Designing a nanobody against a bacterial cystatin domain-containing protein

The surface considered here, on a bacterial cystatin domain-containing protein, takes in the end of a helix, the loop that follows it, and neighbouring strands with their connecting loops. The binder is a nanobody (VHH) of 120 residues. All structures and binding effects below are computed predictions, with no experimental measurement behind them.

Target sequence: MSNSTNLVGAFSPYTCKMSAEAEGAFKEAVDGLLGVTYSPVAVSQQVVAGMNYKFFCNTQAATRYPNNGAAIVSVYKPLKGAAHITHIQEV

Starting nanobody sequence: EVQLVESGGGLVQPGGSLRLSCTTSTSISSLYYVGWYRQAPGKQRELVASINSKGRIAYADSMKGRFTISRDNARNTVFLEMNNLTTEDTAVYYCNALGFAADGRYRNYWGQGTQVTVSS

Predicted complex (target, then binder):
């Protein structure tokens, strides 16, 4: 099955116990973001050709009046190549 | 505030090729990424390819080797070259970008979409 619109599996339940692989993918994906710090507290993942991650993150904007928030940061890590963000959804 | 305009869609026979263009209203070097998603009838929108501000490219593995993403920073344009098209590639193709907005938040921006139809 080569068509990625048919998701191979469901996303896992969120866990606060992030693997080294998930942490590495997150750090790689957020490299180059400016203005907001995303601090992941939980991750959900789905095996594809590579990995899809959803990181539940605390957020802190880099403004004069910092404002804590939450966002889900979606990351795709291909089998070969760099992880990158595919979507950010404020919660 | 960021506008994305797609062009290049149309009707093509199986085995054919198309080149899609996405022109942005702002410098693409100021966007975190620009990329292509597609949505076939009855399916969820899926990533096709993207290129980030550092030049890192991601493809959905099913498109690898047939589709090529590239950019022209001087013209604020991202291209998707699609080769060896099949009827399964029929979809609306959307340009998508992630950019940092003046309100201090990252925002997703979407184009209107361009239809690609692969039919004999």

Numbering is sequential along each chain, rather than by an antibody scheme. Each mutant carries one substitution in the nanobody and is compared with the current lead, the best design so far. The first lead is the starting sequence, which has no reliably predicted position on the target.

1. If K54R is introduced into the nanobody's CDR2, binding is predicted to stay about the same. Arginine keeps lysine's positive charge, and neither version docks convincingly, so there are no contacts to compare. The starting sequence remains the lead.

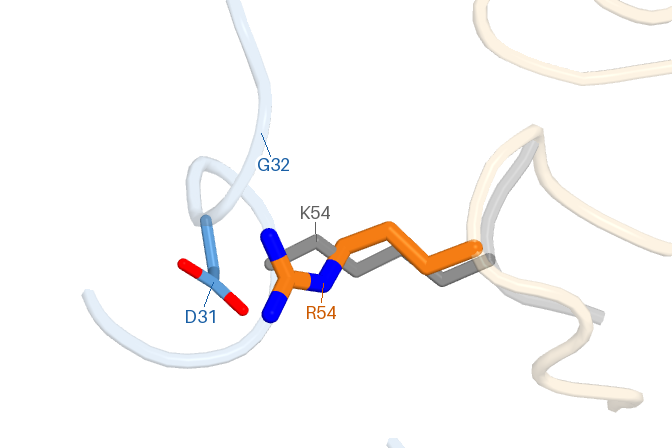
K54R near target Asp31 and Gly32, with the old side chain in gray, the new one in orange and target residues in blue. These views use one predicted model apiece and draw its polar contacts as dashes; the discussion ignores those that don't recur across predictions.

2. If you make R105H in CDR3, predicted binding goes down. A long, charged side chain gives way to a shorter, mostly neutral ring, but without a dependable model of either complex the cause is unclear. Arg105 stays.

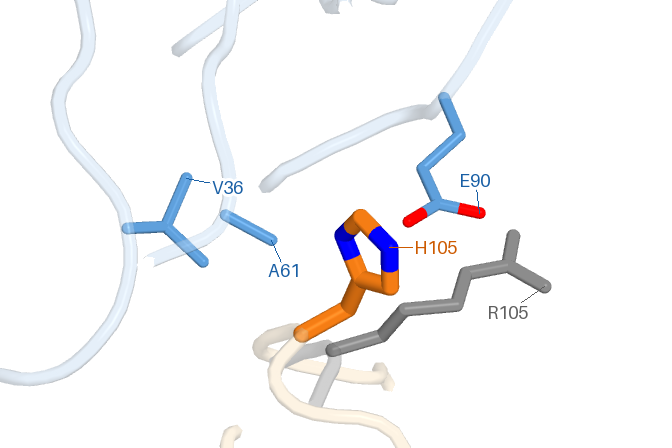
R105H with target Val36, Ala61 and Glu90.

3. Following Y106H in CDR3, the complex shows improved predicted binding, and a credible binding arrangement emerges. His106 nestles against target Leu33, Val36, Tyr38 and Ile88, and hydrogen bonds to Tyr38 and the backbone of Leu34. Its compact ring, with nitrogens that can donate or accept hydrogen bonds, seems suited to a hydrophobic patch edged with polar groups. This mutant becomes the current lead.

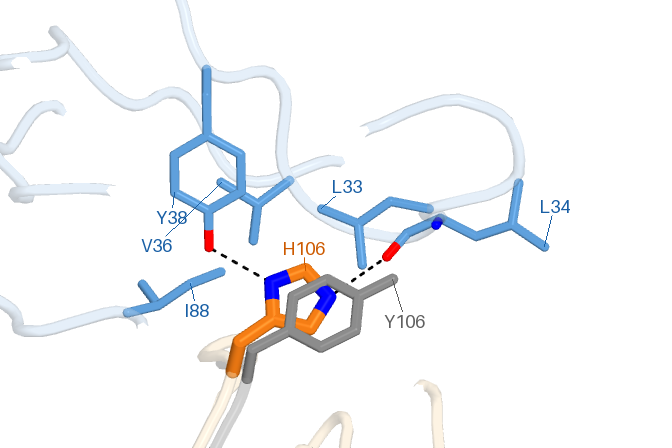
Y106H among target Leu33, Leu34, Val36, Tyr38 and Ile88.

4. The effect of S50R, in CDR2, is predicted to be unfavorable for binding. Ser50 lies against target His84 and hydrogen bonds to it, whereas the arginine mutant cannot be placed with confidence. Arginine is probably too large to stand in for this short-range polar contact, and it is not kept.

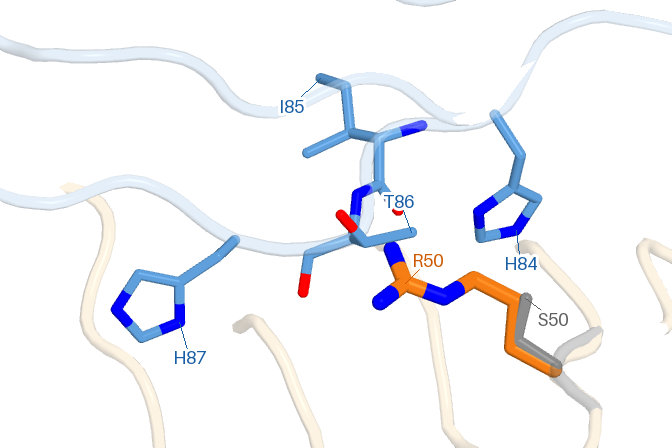
S50R laid onto the earlier design's pose, with target His84, Ile85, Thr86 and His87.

5. When H106K is introduced into the current lead, predicted binding declines sharply. The well-defined arrangement, with His106 set among target Leu33, Val36, Tyr38 and Ile88, is lost. Lysine offers no flat ring for packing and would bring a charge into largely nonpolar surroundings, either of which could account for the drop. His106 stays.

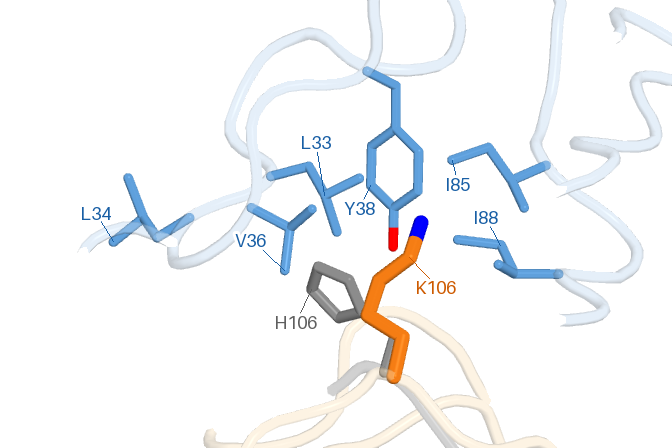
H106K laid onto the earlier design's pose, with target Leu33, Leu34, Val36, Tyr38, Ile85 and Ile88.

6. The Y32K mutant, altered in CDR1, has a lower predicted affinity than the current lead. Tyr32 rests on target Gly32, Leu33 and Ile85 and hydrogen bonds to the backbone of Ala29 and Asp31. With lysine, the docking becomes uncertain. A flexible, charged chain seems a poor replacement for a broad ring here, even with an acidic target residue nearby, and Tyr32 is retained.

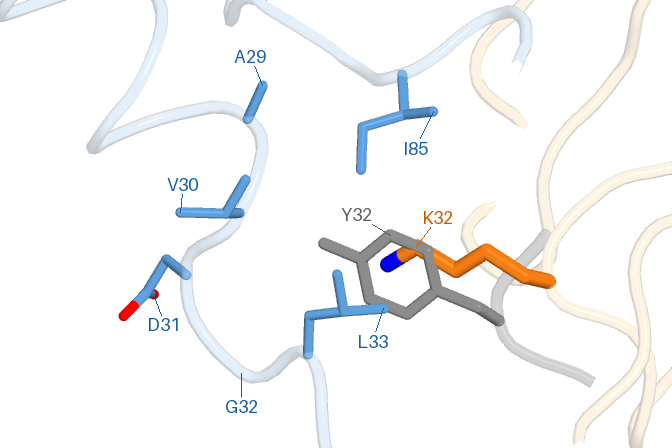
Y32K beside target residues Ala29 through Leu33, and Ile85.

7. If L98W is introduced into CDR3, binding is expected to weaken. Leu98 makes a hydrophobic contact with target Ile88, while the tryptophan mutant has no settled position. Tryptophan is also hydrophobic, so its bulk and shape are the likelier problem. The lead keeps Leu98.

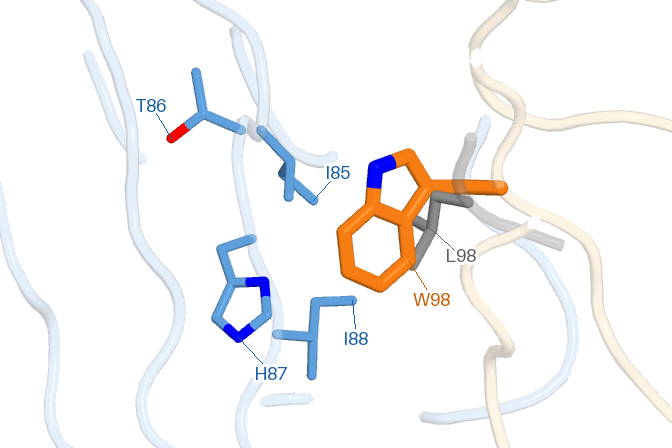
L98W with target Ile85, Thr86, His87 and Ile88.

8. If you make G104Q in CDR3, predicted binding stays roughly where it was. Gly104 only grazes target Val36 and Ala61. Glutamine reaches target Thr63, and the nanobody's framework Asp61 gains a contact with target Pro78. There appears to be room for a side chain at 104, but the added contacts bring no clear benefit, and the substitution is not adopted.

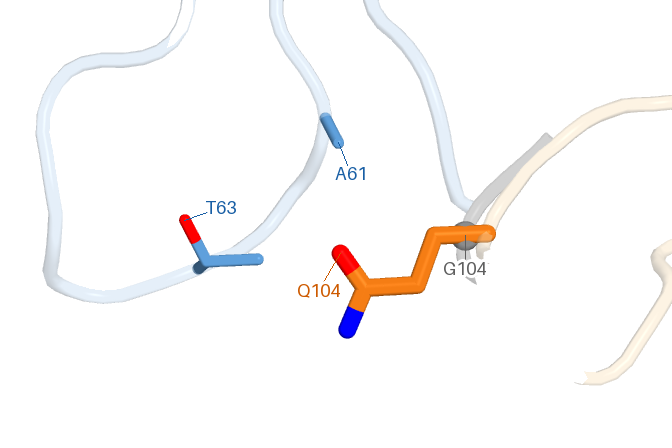
G104Q with target Ala61 and Thr63.

9. Following R105M, the complex shows impaired predicted binding. Arg105 lies against target Glu90, and the methionine mutant no longer docks reliably. Methionine keeps much of arginine's length but has neither its charge nor its hydrogen bond donors, which suggests that length alone does not satisfy this acidic neighbour. Arg105 stays.

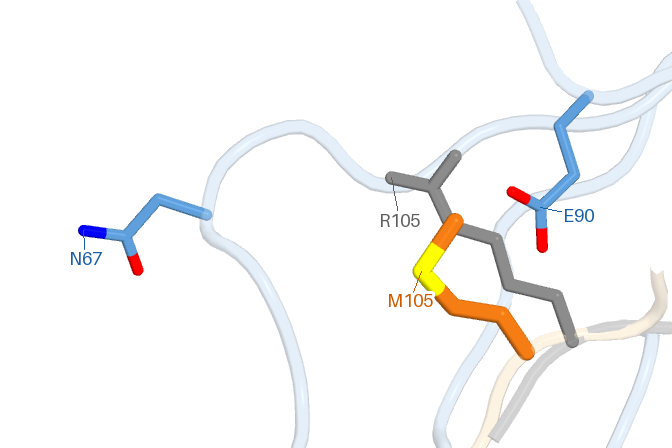
R105M with target Asn67 and Glu90.

10. The effect of K54R, now in the lead containing His106, is predicted to be neutral for binding. This time the contacts can be compared: lysine and arginine each form a salt bridge with target Asp31. Either positive group seems to serve, and Lys54 is retained.

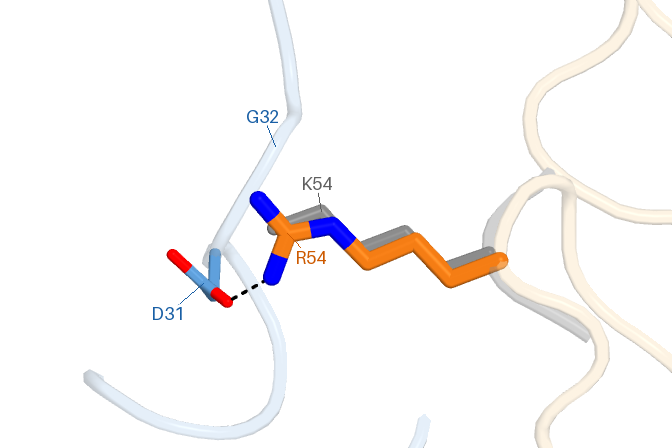
K54R with target Asp31 and Gly32.

11. When N52T is introduced into CDR2 of the current lead, predicted binding holds about steady. Neither asparagine nor threonine touches the target consistently here. Elsewhere, nanobody Leu98 gains a contact with target Ile85, while nanobody Tyr33 loses its packing against target His84. These shifts give no clear net gain, and the lead is unchanged.

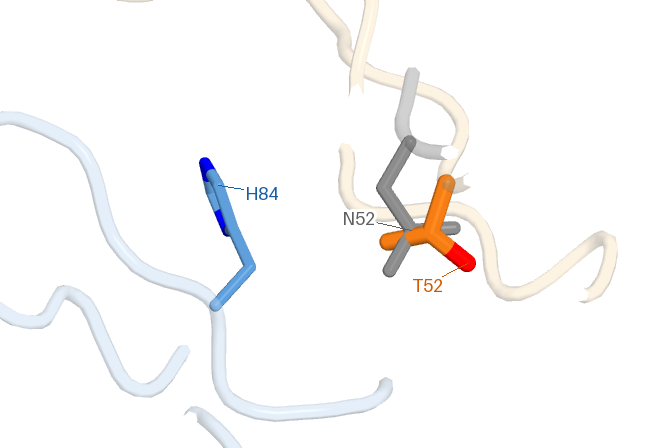
N52T near target His84.

12. The R105N mutant's predicted affinity is about the same as the current lead's. Asparagine hydrogen bonds to target Glu90, where arginine was packing, and nanobody Arg56 picks up a contact with target Ala82. Set beside methionine, this suggests that a suitable polar partner for Glu90 is enough, even without a charge. Polarity is no guarantee, however, since histidine fared worse in the starting sequence. Arg105 is kept.

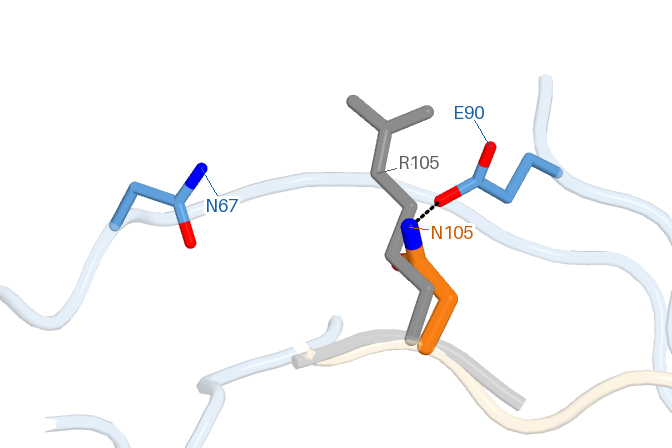
R105N with target Asn67 and Glu90.

13. If L98P is introduced into the nanobody, binding is expected to weaken greatly. The lead has Leu98 against target Ile88, but the proline mutant yields no trustworthy complex. Proline shortens the side chain, removes the backbone NH and restricts the chain, so it may distort the base of CDR3 as well as forfeit that contact. Leu98 stays.

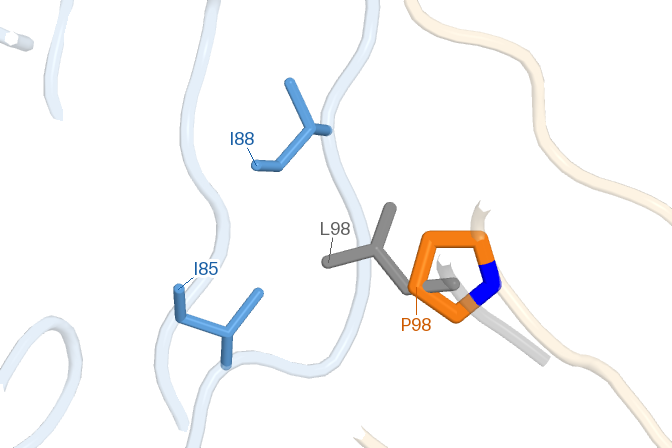
L98P laid onto the earlier design's pose, with target Ile85 and Ile88.

14. If you make N108E in CDR3, predicted binding goes up. Like asparagine, glutamate packs against target His87 and hydrogen bonds to it and to the backbone of Ile88. Elsewhere, nanobody Tyr32 loses touch with target Ile85. The contacts alone do not explain the gain, though a longer, negatively charged side chain may accept those hydrogen bonds more effectively. This mutant, carrying His106 and Glu108, becomes the current lead.

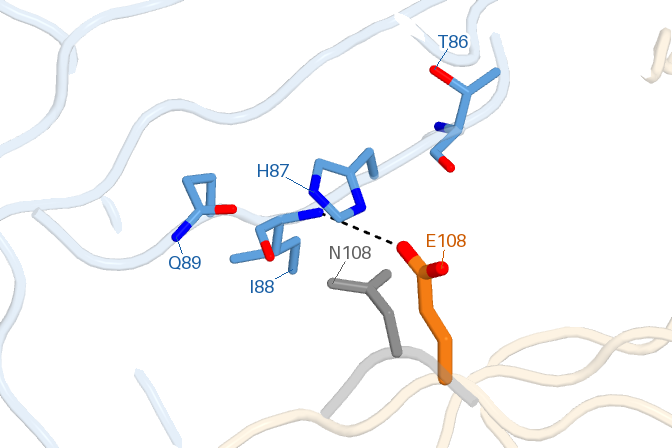
N108E along target Thr86, His87, Ile88 and Gln89.

15. Following H106Y, which restores the original residue, the complex shows impaired predicted binding. In this background tyrosine occupies the same hydrophobic patch, keeps the hydrogen bond to the backbone of target Leu34, and also packs against that residue. Nanobody Tyr32 regains its contact with target Ile85. The hydrogen bond to target Tyr38 is missing, however, suggesting that histidine's polar fit is worth more than the extra packing. His106 is retained.

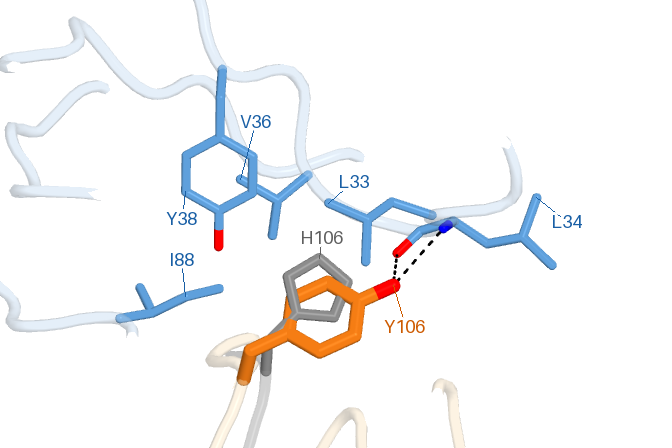
H106Y among target Leu33, Leu34, Val36, Tyr38 and Ile88.

16. The effect of Y33Q, in CDR1, is predicted to be strongly favorable for binding. Glutamine preserves tyrosine's contact with target His84 and its hydrogen bond to the backbone of Ile85, but no longer packs against Ile85. Nanobody Leu98 now does so, and Arg56 gains a backbone hydrogen bond with target His84, while framework Leu47 loses contact with that histidine. The slimmer side chain may let its neighbours settle more closely on this strand. Gln33 joins His106 and Glu108 in the new lead.

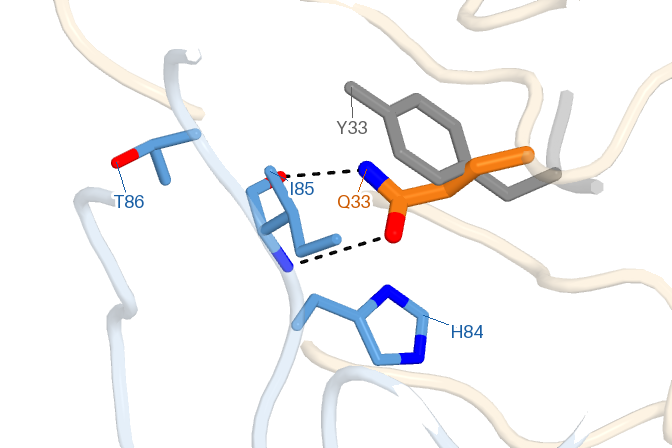
Y33Q with target His84, Ile85 and Thr86.

17. When Y32F is introduced into the current lead, predicted binding holds about steady. Removing the hydroxyl eliminates the hydrogen bonds to the backbone of target Ala29 and Asp31, yet the ring still covers Val30 through Leu33. Nanobody Asp61 also gains a contact with target Leu79. Together with the lysine result, this points to the ring as the important feature. Tyr32 stays.

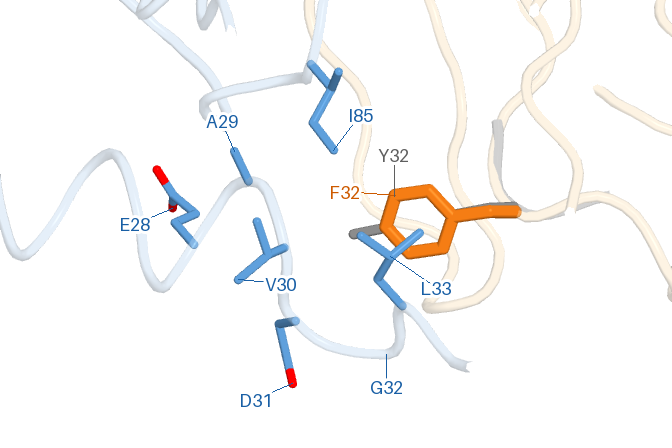
Y32F beside target residues Glu28 through Leu33, and Ile85.

18. The Y59F mutant, altered at the end of CDR2, has a lower predicted affinity than the current lead. Both rings merely brush target Tyr76 and Pro78, with phenylalanine also skimming Lys80. Nanobody Ala58 loses its contact with target Pro78, while Asp61 gains one with target Leu79. The direct contacts explain little, and the hydroxyl may instead help position this part of the nanobody. Tyr59 is kept.

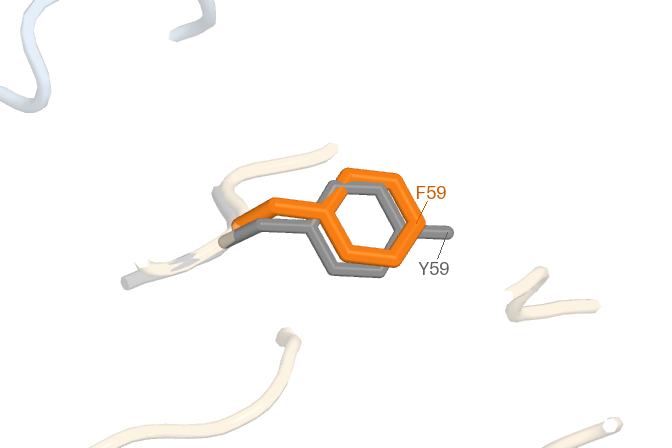
Y59F, with no target residue close enough to be drawn.

19. If S50A is introduced into the nanobody, binding is expected to weaken greatly. Alanine still touches target His84 but cannot form serine's hydrogen bond to it. Nanobody Ala58 and Asp61 also lose their contacts with target Pro78 and Ala49, respectively. Since arginine was unfavorable too, this position appears to need both small size and a hydrogen bonding group. Ser50 stays.

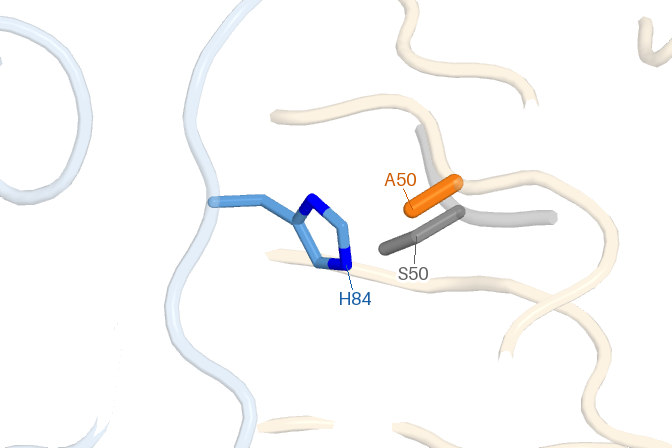
S50A against target His84.

The best design overall is mutant 16, which combines Y33Q, Y106H and N108E. It is predicted to bind far better than the starting nanobody, although confidence in its modelled interface is only moderate.

Final nanobody sequence: EVQLVESGGGLVQPGGSLRLSCTTSTSISSLYQVGWYRQAPGKQRELVASINSKGRIAYADSMKGRFTISRDNARNTVFLEMNNLTTEDTAVYYCNALGFAADGRHREYWGQGTQVTVSS

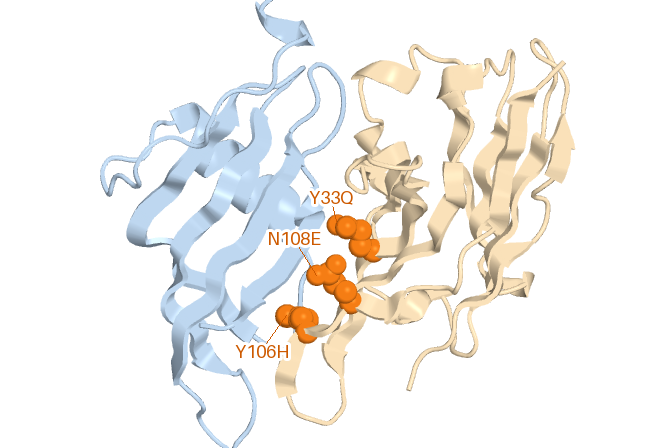
The whole final complex, with the target in pale blue, the nanobody in pale orange and the side chains that differ from the start as orange spheres.

For this target, the predictions favor a binder that engages both the strand from His84 to Glu90 and the stretch from Ala29 to Tyr38. Along the strand, they favor a small hydroxyl at nanobody position 50 for target His84, glutamine at 33 for the Ile85 backbone, leucine at 98 against Ile85 and Ile88, and glutamate at 108 for His87 and the Ile88 backbone. Target Glu90 is served about equally by asparagine or arginine at 105, the latter forming a salt bridge in the final model.

On the other stretch, the predictions favor histidine at 106, packed into the hydrophobic patch and hydrogen bonded to target Tyr38, and an aromatic ring at 32 over the loop that follows the helix. Target Asp31 pairs with a positive CDR2 side chain, from position 54 in earlier models and Arg56 in the final one. Positions 52 and 104 tolerate the substitutions tried.

The changes to avoid, by these predictions, are lysine in place of the rings at 32 and 106, tryptophan or proline at 98, methionine or histidine at 105, arginine at 50, and removal of the hydroxyl at 50 or 59.